A helix-borne phenylalanine marks the binding site on the target, a Sel1 repeat family protein from Bacteroidota. The starting design was a 63-residue minibinder. All structures and shifts in binding described here were computed, and none was measured.

Target: MTLDQFNQSLTQAQPPADVHPVLQALWYDANGNWAHAHEIAQSQEGNQPYDHLHAYLHRKEGDRFNANYWYRRAGATFFNGSLDEEWKQLVQNYCRG

Starting binder: MPPPTPAQRREGEELVRELVAFMAEVRARIAASGGRDARARRILARRDRQYDFYLAHGIIKPS

Predicted structure:
Amino acid sequence: MTLDQFNQSLTQAQPPADVHPVLQALWYDANGNWAHAHEIAQSQEGNQPYDHLHAYLHRKEGDRFNANYWYRRAGATFFNGSLDEEWKQLVQNYCRG
Amino acid sequence: MPPPTPAQRREGEELVRELVAFMAEVRARIAASGGRDARARRILARRDRQYDFYLAHGIIKPS
């Protein structure tokens, strides 16, 4: 699934079915369902893509302590850009995968 | 629950300092809003629970 196809999917009632679960979580987040995205992130603690997603979600809600915790666990630095930029980067990382 | 290892204890001590500093920042935001920042209040309640867990077990449990 390309980035453009994923962006087009954002107007659908359901996330794409046959994509990485982190990409599904980013779909829920974009559609205002932060809680469901967070549940997906929690489902595989210690798995780098899920931990990075987890960090982003806490940064988005303003919980810098939890965000820092999960960035360190993911082996990533605290993202130095807008929330939209990080969302797009995460989407691109898992659209190829 | 098993007692923390020395490495877990050192991590908990460092994380709790970060946690306390962040809690103070969040309290300041709540005070500046006259208590009306509901998101900040939820974040503070989450951190209070993590702090209580630390006092009981010597480790920080993320949420």

Both binder helices and the C-terminal loop converged on that phenylalanine, target F65, which was flanked by charged residues. Changes below always refer to the binder, and each variant was compared with the baseline, the best design up to that point.

## Variant 1

In E18F+E25Q+R39K+S63R, the original E18 and E25 had formed salt bridges with target R72 and R64, R39 had touched target E61, and the S63 backbone had hydrogen-bonded to target H58 and N66. The variant was predicted to bind less strongly. It could not be placed reliably, perhaps because both target arginines lost their acidic partners.

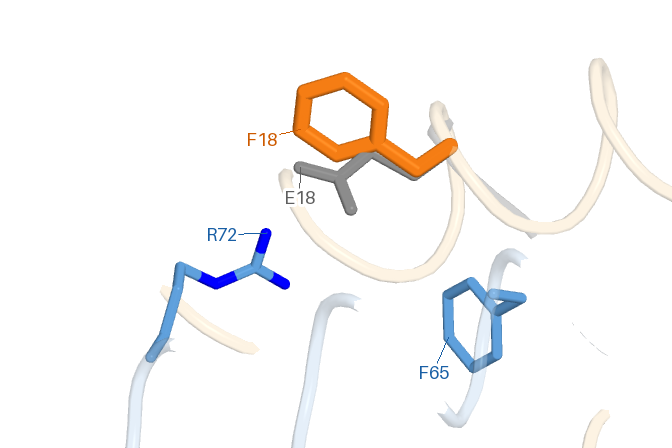
E18F, overlaid on the earlier pose, is shown with the old side chain gray, the new one orange and target F65 and R72 blue. These views use one predicted model apiece and draw its polar contacts as dashes; the description keeps to bonds found in a majority of the models.

## Variant 2

E13A+E14L+I59T+S63H replaced three residues lacking persistent target contacts, along with S63, the backbone partner of target H58 and N66. Predicted affinity improved, making this the baseline. The H63 backbone now bonded to target H54, while binder E18 and Q50 gained hydrogen bonds to target N68 and N66. The polar contacts may have settled more favorably, but no single change could be credited.

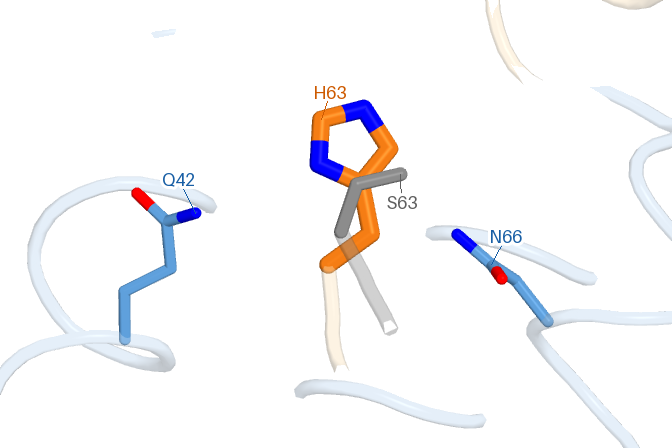
S63H is shown with target Q42 and N66.

## Variant 3

L15I+F22L altered the first helix, where L15 had rested on target Y69 and F22 had spanned target D63, R64 and F65. The variant behaved computationally as a severely compromised binder, with no dependable pose. Both replacements were hydrophobic, suggesting that shape mattered at one or both positions.

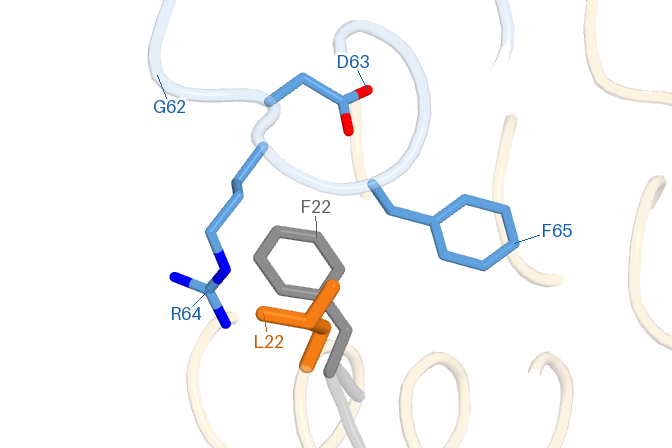
F22L is shown with target G62, D63, R64 and F65.

## Variant 4

E11I+F22M+I43R+R46P replaced E11, now without a lasting contact, F22 and I43, both against target D63, and R46, salt-bridged to target E61 and D63. The changes appeared to impair modelled binding greatly, leaving the pose uncertain. Proline removed the charge and may also have distorted the second helix.

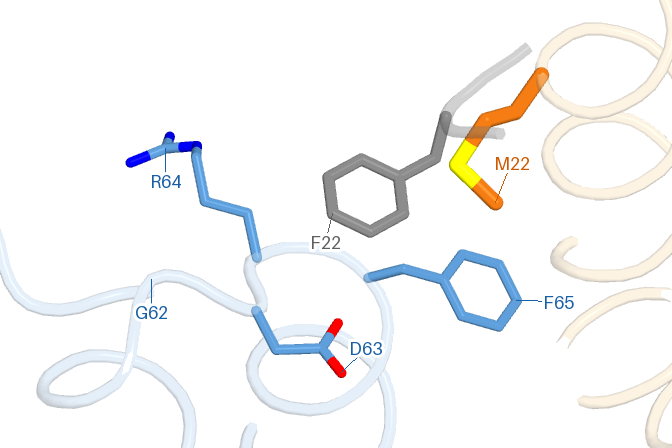
F22M is shown with target G62, D63, R64 and F65.

## Variant 5

Before E18H+R39Y, E18 had engaged target F65, N68 and R72, whereas R39 only grazed target K60 and E61. The variant was expected to bind more weakly. No reliable complex emerged, plausibly because histidine could not supply a negative charge opposite R72.

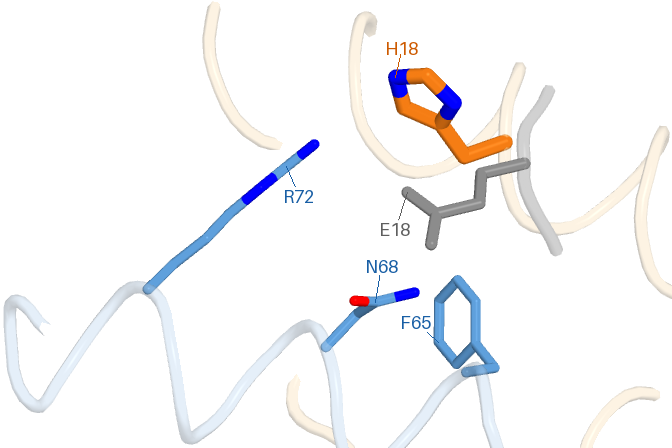
E18H is shown with target F65, N68 and R72.

## Variant 6

L15K+L19M+E25Q+I43A changed the residues that met target Y69, F65, R64 and D63, respectively. Computed affinity fell sharply, and the binder's position was unresolved. Placing a charge against an aromatic ring while neutralizing a salt bridge may have contributed.

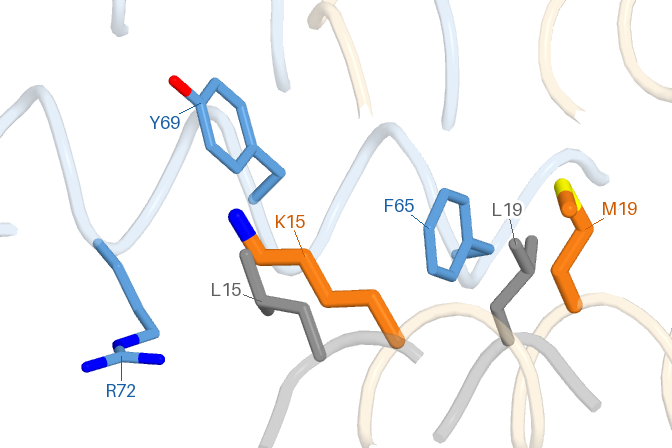
L15K and L19M are shown with target F65, Y69 and R72.

## Variant 7

L15D+L19V+F22W+R39N replaced the first helix's hydrophobic contacts with target Y69 and F65, plus R39, at the fringe near target E61. The variant was modelled as a much poorer binder, without a trustworthy pose. Aspartate, short valine and bulky tryptophan together probably matched the aromatic surface badly.

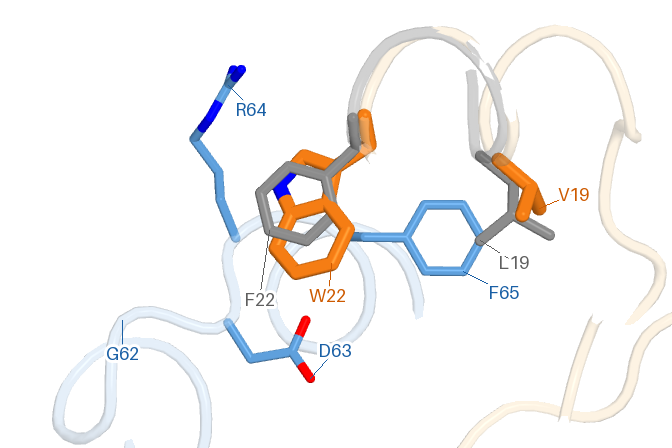
F22W and L19V are shown with target G62, D63, R64 and F65.

## Variant 8

In L15F+R46M, the outgoing leucine had lain against target Y69 and the arginine had paired with target E61 and D63. Predicted binding was heavily impaired, and no pose was well supported. Methionine could not compensate the acidic pair, and phenylalanine may have fitted poorly beside Y69.

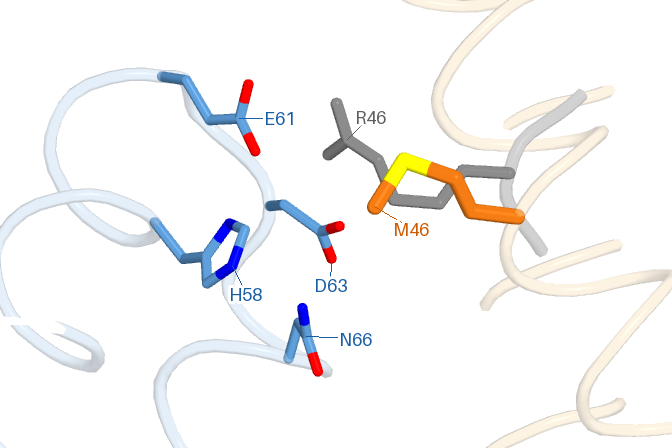
R46M is shown with target H58, E61, D63 and N66.

## Variant 9

E11T+E18D changed E11, which had no stable partner, and E18, which reached target F65, N68 and R72. The variant was predicted to bind less tightly, and its placement was doubtful. Aspartate preserved the charge, so its shorter reach may have mattered, although E11T was not separately tested.

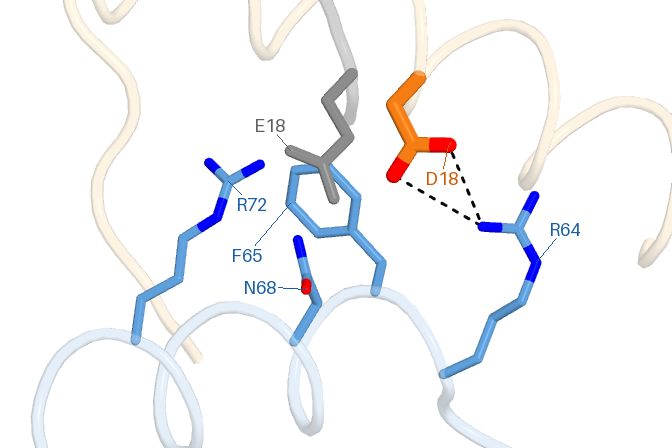
E18D is shown with target R64, F65, N68 and R72.

## Variant 10

E11D+L15V+R29K+R46M involved the unengaged E11, L15 on target Y69, R29 brushing target G62, and R46 between target E61 and D63. Expected affinity was far below the baseline, with no credible pose. As in variant 8, losing both L15 and R46 offered a likely explanation.

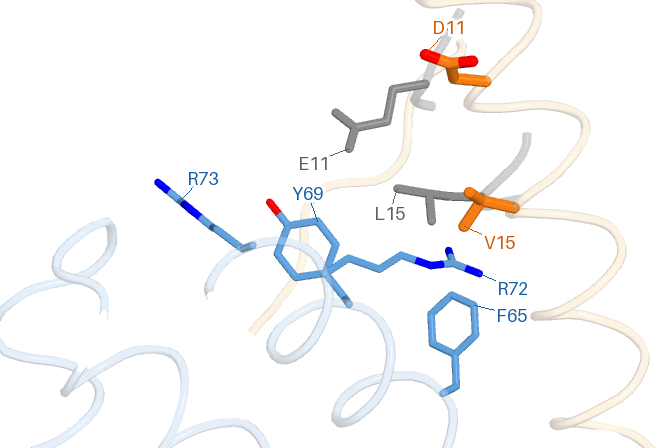
L15V and E11D are shown with target F65, Y69, R72 and R73.

## Variant 11

In V16L+R47G, V16 had made no sustained target contact, while R47 had formed a salt bridge with target D63, touched F65 and hydrogen-bonded to N66. The variant behaved computationally as a greatly improved binder and became the baseline. Neither new residue held a target contact, but binder I43 gained packing with target G62, and binder H63 bonded to target H38 and rested on H58. Removing the long arginine may have allowed closer seating, or L16 may have supported the fold. The contacts alone did not explain so large a gain.

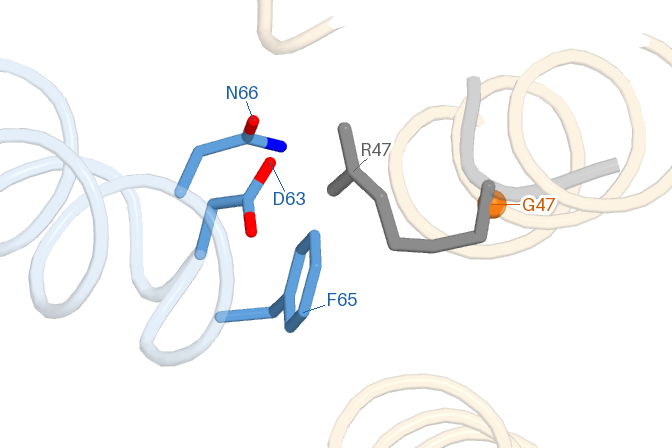
R47G is shown with target D63, F65 and N66.

## Variant 12

E18H+L19V replaced two neighbors of target F65, of which E18 also paired with target R72. The changes appeared to impair modelled binding. Both new side chains still touched F65, but the salt bridge was gone, consistent with a need for glutamate here. Valine may also have covered the ring less fully.

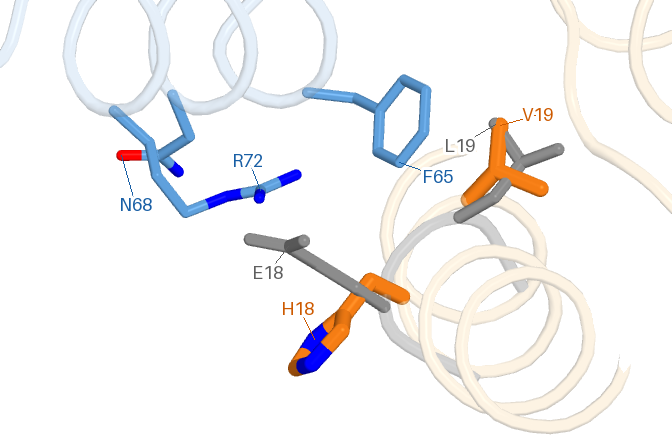
E18H and L19V are shown with target F65, N68 and R72.

## Variant 13

Before R39K+I43G, R39 had leaned on target E61, and I43 on target G62 and D63. The variant was predicted to bind more weakly. K39 kept the E61 contact and added a hydrogen bond to the target K60 backbone, but G43 lost contact. The missing isoleucine packing, or glycine's low helix propensity, probably outweighed the new bond.

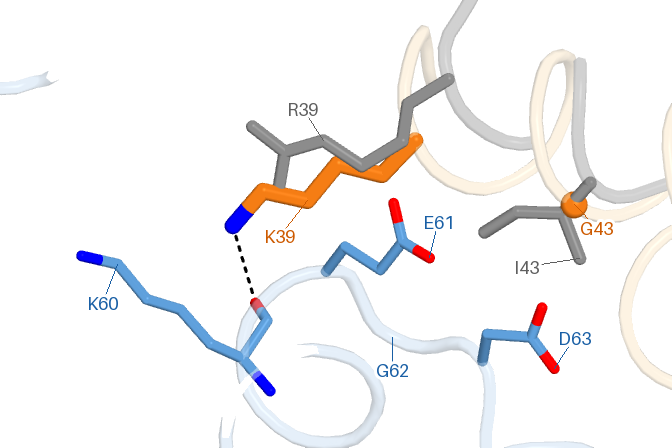
R39K and I43G are shown with target K60, E61, G62 and D63.

## Variant 14

E18D+L19G+Q50L+I60G changed residues that all bordered target F65, with E18 and Q50 also bonding to target R72 and N66. Computed affinity dropped steeply, and no convincing pose was found. The glycines presumably stripped away much of the ring's enclosure, while leucine could not hydrogen-bond to N66.

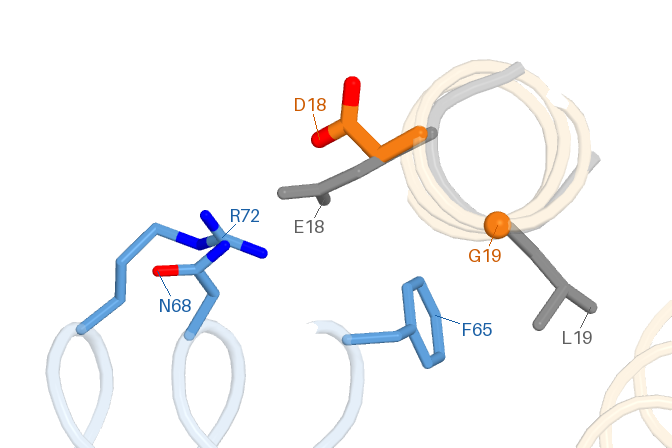
E18D and L19G, overlaid on the earlier pose, are shown with target F65, N68 and R72.

## Variant 15

In L14R+F22N+R29V+K61I, F22 had covered target D63, R64 and F65, R29 had skimmed target G62, and L14 and K61 had no regular partners. The variant was modelled as a compromised binder. N22 retained only F65 and the other new residues made no lasting contact, although binder I43 picked up target E61. The smaller footprint at position 22 was a likely cause.

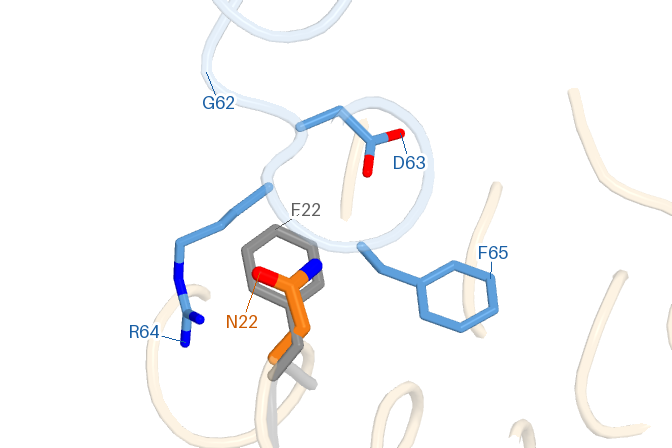
F22N is shown with target G62, D63, R64 and F65.

## Variant 16

R46F+H63E replaced R46, paired with target E61 and D63, and H63, which bonded to target H38, H54, H58 and N66. The changes appeared to weaken predicted binding. F46 turned to target W34, H38 and H58, binder R42 took up a salt bridge with E61, and E63 bonded to H38, H54 and H58 through its backbone. These contacts apparently did not offset the loss of the arginine's charge pairing and the histidine's side-chain interactions.

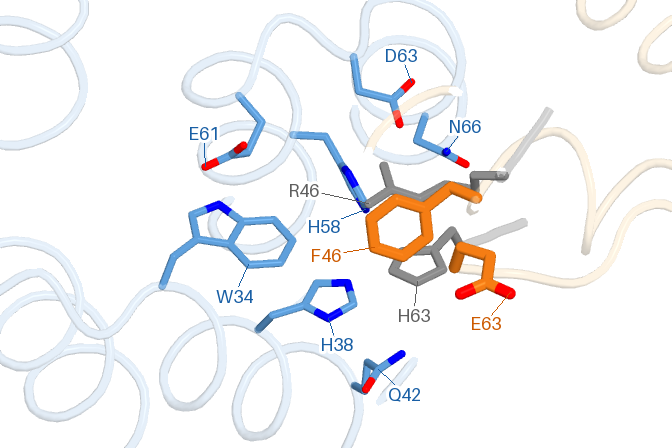
H63E and R46F are shown with target W34, H38, Q42, H58, E61, D63 and N66.

## Final design and site preferences

The best design was variant 11, carrying E13A+E14L+V16L+R47G+I59T+S63H. It was predicted to bind far more strongly than the start, with a confidently modelled interface.

Final binder: MPPPTPAQRREGALLLRELVAFMAEVRARIAASGGRDARARRILARGDRQYDFYLAHGTIKPH

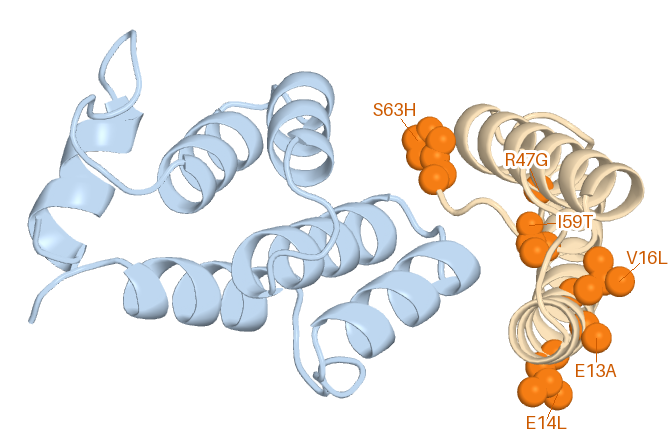
The final complex is shown with the target pale blue, the binder pale orange and side chains differing from the start as orange spheres.

The predictions favored a close-fitting enclosure of target F65 by binder L15, L19, F22 and I60, with L15 and P62 against target Y69 and I43 over target G62 and D63. Around this core they favored full-length glutamate at 18 for target R72, glutamate at 25 for target R64, arginine at 46 for target E61 and D63, glutamine at 50 for target N66, and histidine at 63 beside target H38 and H58. Glycine at 47, together with leucine at 16, was preferred to a contact-rich arginine.

The predictions disfavored reshaping or shrinking the core side chains, even conservatively, and removing the charges at 18, 25 or 46. Because every variant combined changes, these preferences remained inferences for individual positions.